A methionine on one of its helices marked the binding site on TusB, a sulfurtransferase complex subunit from Halomonadaceae. Beside it lay other nonpolar side chains, with acidic residues around them and a strand along one side. The binder was a helical miniprotein of 86 residues. All structures and outcomes described here were computed, and none was measured.

Target sequence: MLHILNKPPHSDAAVQMLNALSNGDSVVLIEDGVQAALYPEWQGWATSAASIFMLAEDAISRGIHSIAITHGLPLIEMDGFVALTEQHEQIISWY

Starting binder: QRRRRRRRRELRELIEEVRELIQEYKKEYKEIKKIAKEKKERLRRRGKKKKAAEFEEVGEKVLREFRRTIIELLMFLKFLQRLLKQ

Co-folded model of the target and the binder:
């Protein structure tokens, strides 16, 4: 399953998403969700159940792209996000 | 039975139309991004840094709406594909 999160890491949406992850899932952080780059202690970064990515375009627009690069956090561009949707039968949005 | 086959054919056609629309939106997004970058650079070379920043802010709002639309179309595409499998 592909998860999309547009809320910050402390949000109820983020907590609910993390509780719903299964092995082989993917996560794309968009809009406010890219704020997770500011929180290295966020439990999502420690998960082994899912591959977690930040949308590069939102990271750039919100001024956190360089922080993501410095910390080696996974980024995905819009074309890569489209391709990722083809790898999962279901998409769920957390907001 | 014939009605079901017609509905499935129409659904496949809609899926292809949504795929084409997604590709068109991606193309337009990249073109708008290129044009906005060029205008910002032109304003900066003319020493109009404040106008360049104002233009960049408006341009980013437009680009963000394009990204939202593309994401919504992708979710709609997945919904249609699931209907076809039922």
């Amino acid at each position: 399953m592909l998860h999309i999160l547009n809320k910050p890491p402390h949000s109820d949406a983020a907590v609910q998403m993390l509780n719903a992850l299964s092995n082989g899932d993917s996560v794309v952080l968009i809009e406010d969700g890219v704020q997770a780059a500011l929180y290295p202690e966020w439990q999502g970064w420690a998960t082994s159940a899912a591959s977690i990515f930040m949308l590069a375009e939102d990271a750039i627009s919100r001024g956190i792209h360089s922080i993501a690069i410095t910390h080696g956090l996974p980024l995905i561009e819009m074309d890569g996000f489209v391709a990722l949707t083809e790898q999962h039968e279901q998409i769920i949005s957390w907001y | 039975q014939r009605r079901r086959r017609r509905r499935r054919r129409e659904l496949r056609e809609l899926i292809e139309e949504v795929r084409e629309l997604i590709q068109e939106y991606k193309k337009e997004y990249k073109e708008i991004k290129k044009i906005a970058k060029e205008k910002k650079e032109r304003l900066r070379r003319r020493g109009k840094k404040k106008k360049a920043a104002e233009f960049e802010e408006v341009g980013e709002k437009v680009l963000r709406e394009f990204r939202r639309t593309i994401i919504e179309l992708l979710m709609f595409l997945k919904f249609l594909q699931r209907l076809l499998k039922q």

In the starting design, which served as the first lead, helix 2 laid Ile70, Ile71, Leu74 and Met75 across the target from that methionine, Met78, past Phe81 to Ile91. Helix 1 reached target Asp79 through Lys26 and Lys30. All mutations below were in the binder.

## Arg68→His + Arg82→Met

On helix 2, Arg68 formed a salt bridge with target Glu31, and Arg82 rested against target Gln90. In the double mutant, predicted binding was diminished. His68 only grazed Glu31, and Met82 found no lasting partner. The lost salt bridge was a plausible cause, although the two mutations were not tested separately.

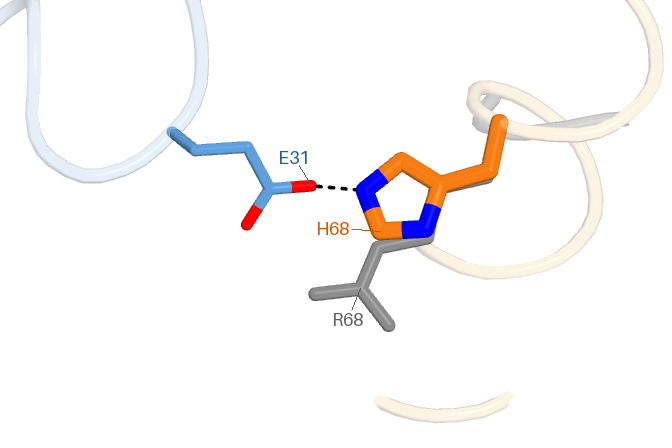
Arg68→His beside target Glu31, with the old side chain in gray, the new one in orange and the target residue in blue. Only one of the repeated predictions is pictured each time, with dashes for its possible hydrogen bonds; some don't hold up in repeat predictions, and the text doesn't count them.

## Arg67→Asn

Arg67, on helix 2, lay against target Glu57 and Met78 and paired with Asp58. The binder bearing Arg67→Asn fell far short of the current lead in the predictions. It could not be placed on the target with confidence. A short, neutral asparagine presumably supplied neither the reach nor the charge of arginine.

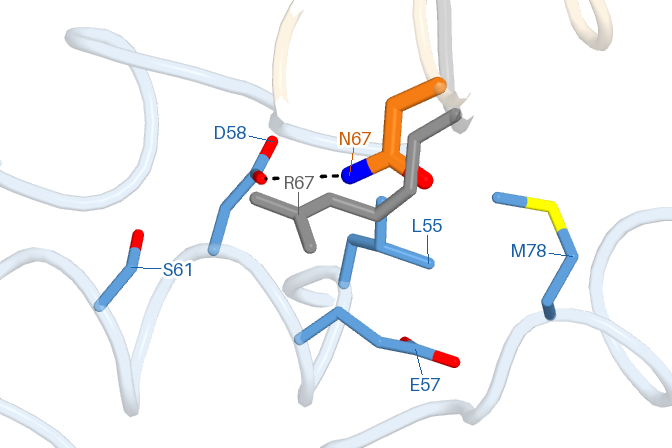
Arg67→Asn with target Leu55, Glu57, Asp58, Ser61 and Met78.

## Glu60→Tyr

Glu60, on helix 2, touched target Ser61 and hydrogen-bonded to it. The model suggested that Glu60→Tyr left affinity about where it was, and the mutation was not kept. Tyr60 stayed against Ser61 but bonded to target Asp58 instead. Elsewhere, binder Tyr29 met target Met78, while Arg67 left target Glu57. These exchanges may have cancelled out.

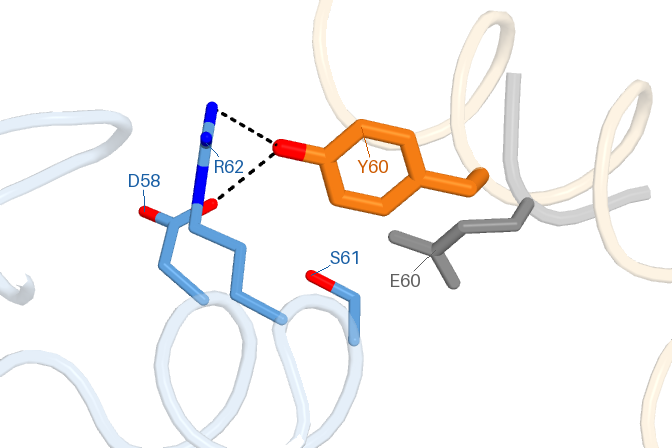
Glu60→Tyr with target Asp58, Ser61 and Arg62.

## Lys30→Asn

Lys30, on helix 1, formed a salt bridge with target Asp79. Given Lys30→Asn, predicted binding rose, and this variant became the current lead. Asn30 hydrogen-bonded to Asp79, while binder Lys26 settled against that aspartate and Tyr29 against target Met78. The shorter side chain may have let helix 1 sit more snugly, outweighing the loss of a charge pair.

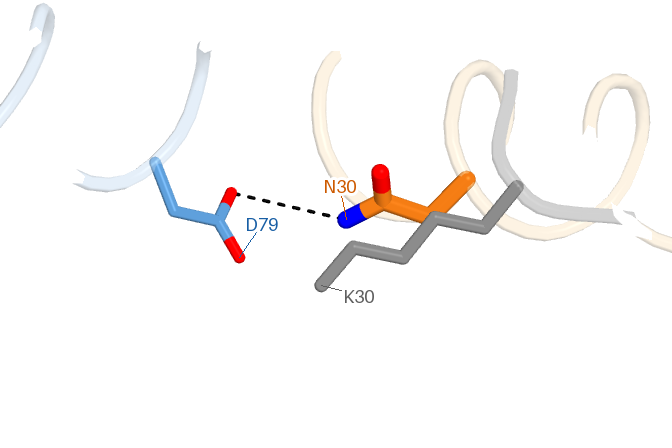
Lys30→Asn beside target Asp79.

## Lys37→Asp

Lys37, farther along helix 1, had no persistent contact with the target. In the Lys37→Asp mutant, computed binding was weakened. Asp37 had no partner either, yet the bond from Asn30 to target Asp79 disappeared, as did the close fit of binder Lys26 and Tyr29. The effect seemed indirect, perhaps because a negative charge was unfavorable near this acidic surface.

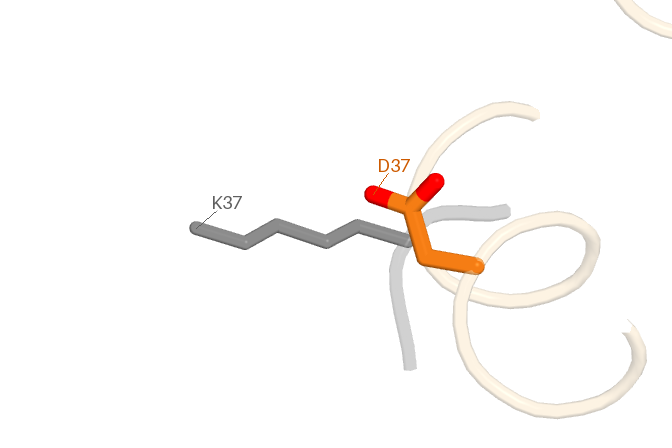
Lys37→Asp, with no target residue near enough to be drawn.

## Tyr29→His

Tyr29, on helix 1, leaned on target Met78. The binder bearing Tyr29→His was predicted to underperform the current lead. His29 left Met78 and merely brushed target Glu57. Asn30 also lost its bond to target Asp79, although Ile71 gained contact with target Ile30. In this setting, the smaller, more polar ring apparently supported helix 1 less well.

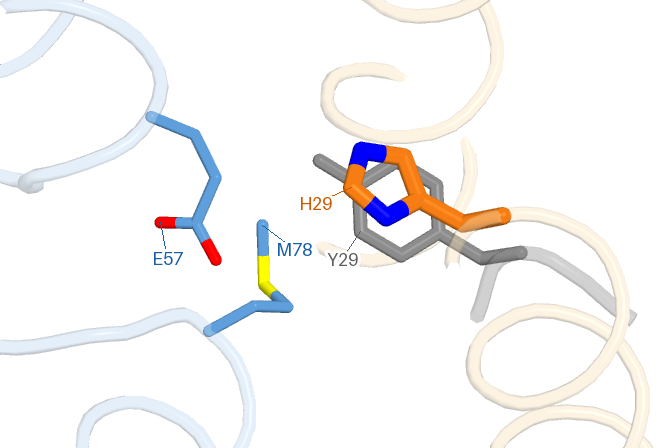
Tyr29→His with target Glu57 and Met78.

## Met75→His

Met75, on helix 2, lay against Ile91 and Ser93 of the target strand. The model suggested that Met75→His left affinity far higher than before, and the mutation joined Asn30 in the current lead. His75 contacted Ile91 and Ile92 of that strand and hydrogen-bonded to Ser93, while binder Arg82 parted from target Gln90. A flat ring with polar nitrogens probably suited a surface that offered both nonpolar contact and a hydrogen-bond partner.

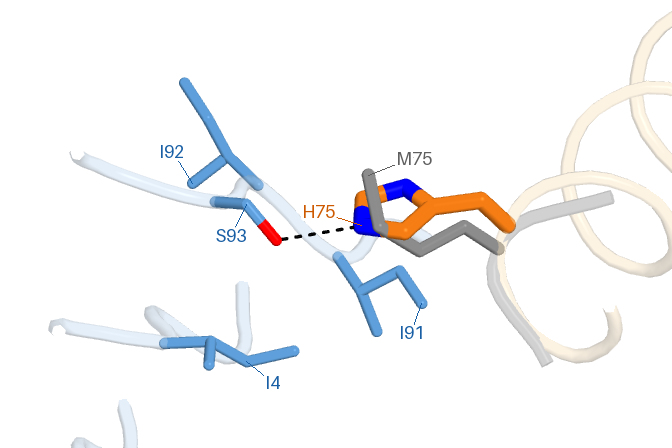
Met75→His with target Ile4, Ile91, Ile92 and Ser93.

## Arg67→Gly

Arg67 still paired with target Asp58 and touched Met78. Given Arg67→Gly, predicted binding dropped. The binder adopted a different pose, with Gly67 scarcely reaching target Met78 and Phe81. As with asparagine, the loss of a long, positive side chain was the likely cause. Glycine also tends to destabilize helices.

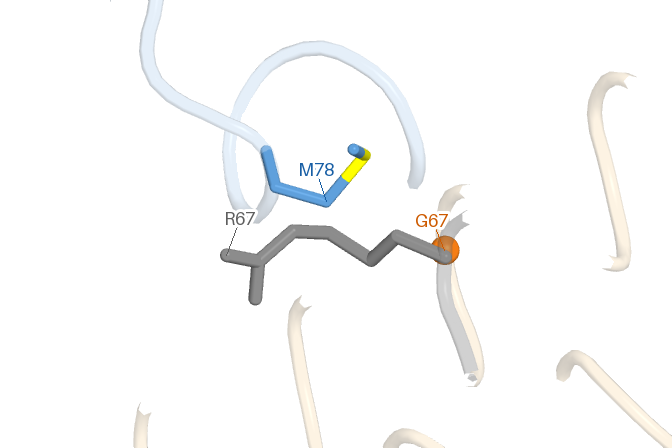
Arg67→Gly near target Met78, with the old binder laid onto the new pose.

## Ile71→Lys + Leu74→Asn

On helix 2 of the current lead, Ile71 contacted target Ile4 and Phe81, and Leu74 contacted target Val82 and Thr85. In the double mutant, predicted binding was greatly diminished. No reliable arrangement of the complex emerged. Burying charged and polar groups against a largely nonpolar patch probably cost too much lost hydration, though the share of each mutation was unknown.

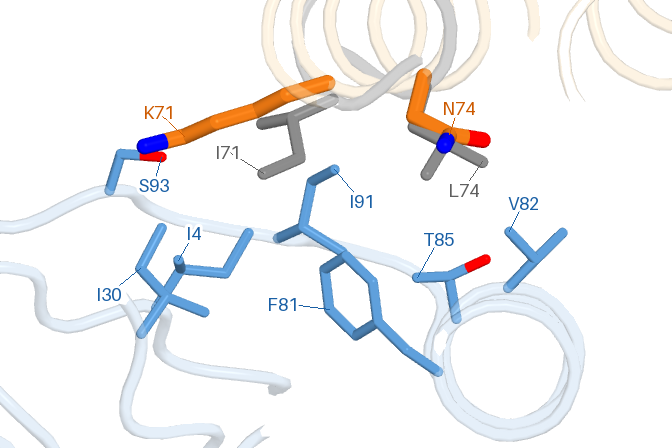
Ile71→Lys + Leu74→Asn, laid onto the earlier design's pose, near target Ile4, Phe81, Val82 and Thr85.

## Tyr29→Phe

This mutation removed the hydroxyl from Tyr29, which rested on target Met78. The binder bearing Tyr29→Phe performed much like the current lead in the predictions and was not carried forward. Phe29 touched both Met78 and target Glu57, while Arg67 gained contact with target Leu55, and Leu74 with target Phe81. The ring therefore appeared to matter more than its hydroxyl.

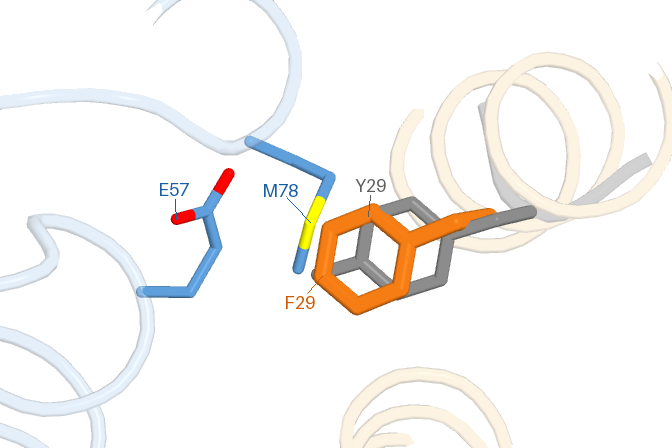
Tyr29→Phe with target Glu57 and Met78.

## His75→Gln

His75 lay against target Ile91 and Ile92 and hydrogen-bonded to Ser93. The model suggested that His75→Gln left affinity far lower than before. Gln75 kept the hydrogen bond and the Ile91 contact, and binder Arg82 returned to target Gln90. Like methionine, however, glutamine missed Ile92. The hydrogen bond alone thus seemed insufficient, and the advantage of histidine probably depended on the fit of its rigid ring.

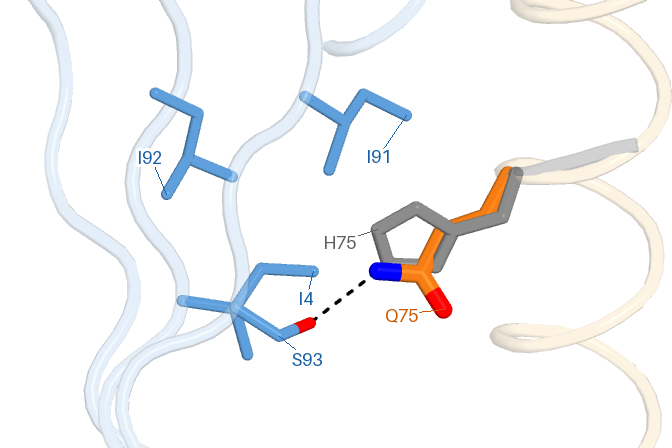
His75→Gln with target Ile4, Ile91, Ile92 and Ser93.

## Tyr29→Gln

Here a flexible amide replaced the Tyr29 ring that lay on target Met78. Given Tyr29→Gln, predicted binding dropped sharply. Gln29 hydrogen-bonded to target Glu57, and Arg19 gained a salt bridge with target Glu86, but the Met78 contact was gone, as was the bond from Asn30 to target Asp79. New polar links apparently could not replace a ring seated on the methionine.

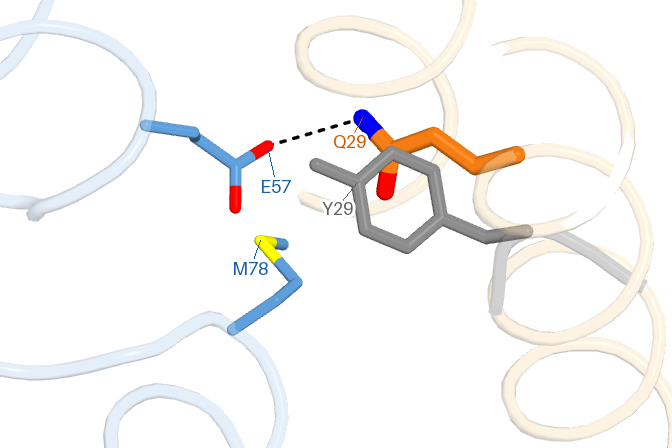
Tyr29→Gln with target Glu57 and Met78.

## Lys26→Trp + Lys33→Tyr

On helix 1, Lys26 lay against target Asp79 and Val82 and formed a salt bridge with the aspartate, while Lys33 paired with target Glu57. In the double mutant, computed binding was greatly reduced. The pose shifted, bringing Trp26 onto target Ile30, Leu55 and Met78, and Tyr33 onto target Arg62. Both salt bridges vanished, along with contacts made by binder Tyr29, Asn30 and Glu60. Added bulk, lost charge or both may have been responsible, and neither mutation could be singled out.

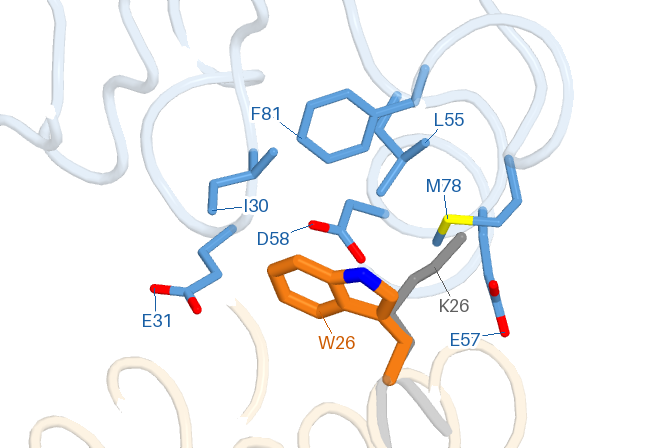
Lys26→Trp near target Ile30, Leu55 and Met78, with the old binder laid onto the new pose.

## Lys26→Leu + Tyr29→His

Lys26, which touched target Val82 and paired with Asp79, was replaced together with Tyr29, its neighbor on target Met78. The binder bearing both mutations was predicted to outperform the current lead and took its place. Leu26 fitted against target Met78, Asp79 and Val82, His29 contacted Glu57 and Met78, and binder Arg19 gained a salt bridge with target Glu86.

Tyr29→His alone had been unfavorable in an earlier lead, where the histidine missed Met78. Leucine may have seated helix 1 so that the smaller ring could reach it. However, Lys26→Leu was never tested alone, and His75 had been added in the meantime, so the gain could be assigned only to the pair.

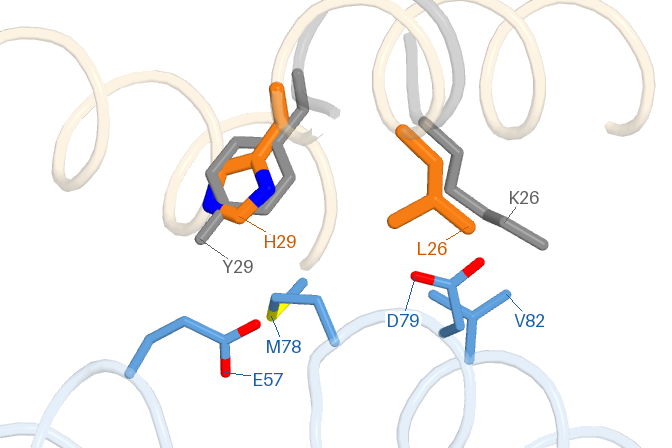
Lys26→Leu + Tyr29→His with target Glu57, Met78, Asp79 and Val82.

## Leu74→Phe

Leu74, on helix 2, rested against target Val82 and Thr85. The model suggested that Leu74→Phe left affinity roughly unchanged, and leucine was retained. Phe74 kept those partners and also reached target Phe81 and Ile91. Binder Ile22 met target Val82 and Glu60 bonded to target Ser61, but Lys78 no longer nestled against Thr85. The added contacts brought no clear benefit, perhaps because that loss offset them.

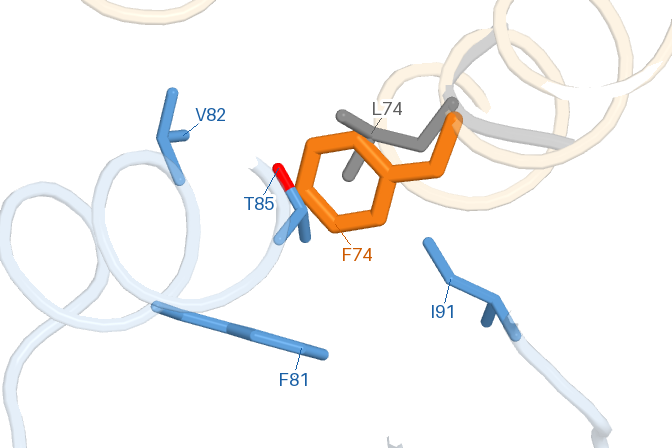
Leu74→Phe with target Phe81, Val82, Thr85 and Ile91.

## Leu26→Phe

Leu26, on helix 1, sat among target Met78, Asp79 and Val82. Given Leu26→Phe, predicted binding fell steeply. Phe26 kept Met78 and Asp79 but lost Val82. Binder His29 also came away from target Glu57 and Met78, and Asn30 lost its bond to Asp79. The ring was probably too bulky to let its neighbors on the helix approach the target.

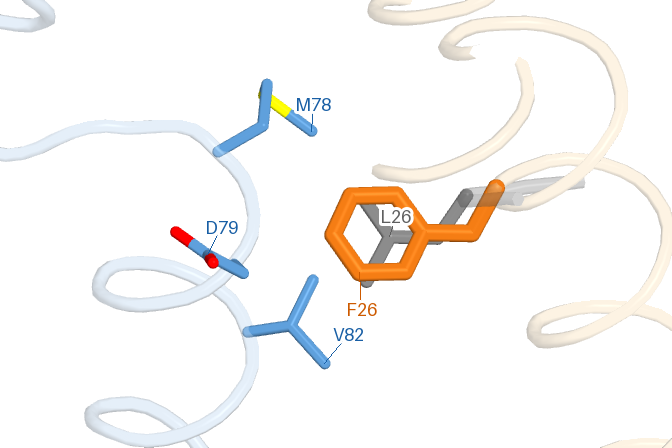
Leu26→Phe with target Met78, Asp79 and Val82.

## The final design

The best design overall carried Lys26→Leu + Tyr29→His + Lys30→Asn + Met75→His. It was predicted to bind far better than the starting design, and its interface was modelled with confidence.

Final binder: QRRRRRRRRELRELIEEVRELIQEYLKEHNEIKKIAKEKKERLRRRGKKKKAAEFEEVGEKVLREFRRTIIELLHFLKFLQRLLKQ

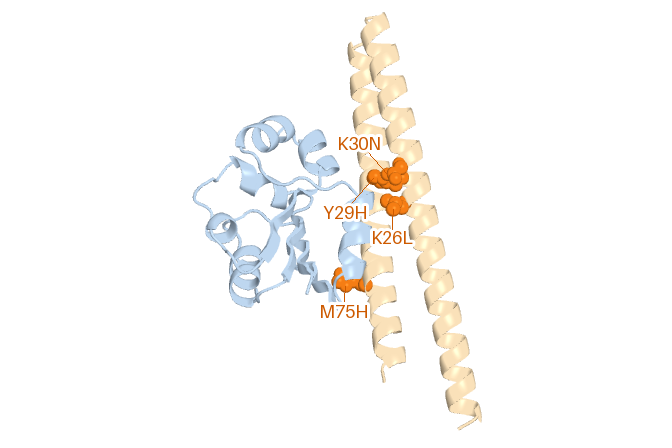
The whole final complex, with the target in pale blue, the binder in pale orange and the side chains that differ from the start as orange spheres.

## What the predictions favored

On helix 2, the predictions favored a nonpolar center, with Ile70, Ile71 and Leu74 covering target Met78, Phe81, Val82 and Thr85. Phenylalanine was also tolerated at position 74. At position 75, histidine did much better than methionine or glutamine, probably by combining contact with target Ile92 and a hydrogen bond to Ser93. Arginine was preferred at position 67, where it spanned target Met78 and Asp58.

On helix 1, the favored combination was leucine at position 26, a ring at position 29 able to reach target Met78, and asparagine at position 30 bonded to target Asp79. Around this center, binder Arg19, Lys33, Arg68 and Lys85 paired with target Glu86, Glu57, Glu31 and Glu89, respectively, and Lys78 bonded to the target backbone at Thr85 and His88. None of these outer residues was tested individually.

The predictions disfavored bulky aromatics at position 26, glutamine at 29 or 75, aspartate at 37, small neutral residues at 67, and polar replacements at 71 and 74 together. Overall, they favored closely fitting side chains around target Met78 and along the strand, bordered by positive charges facing the target's acidic residues.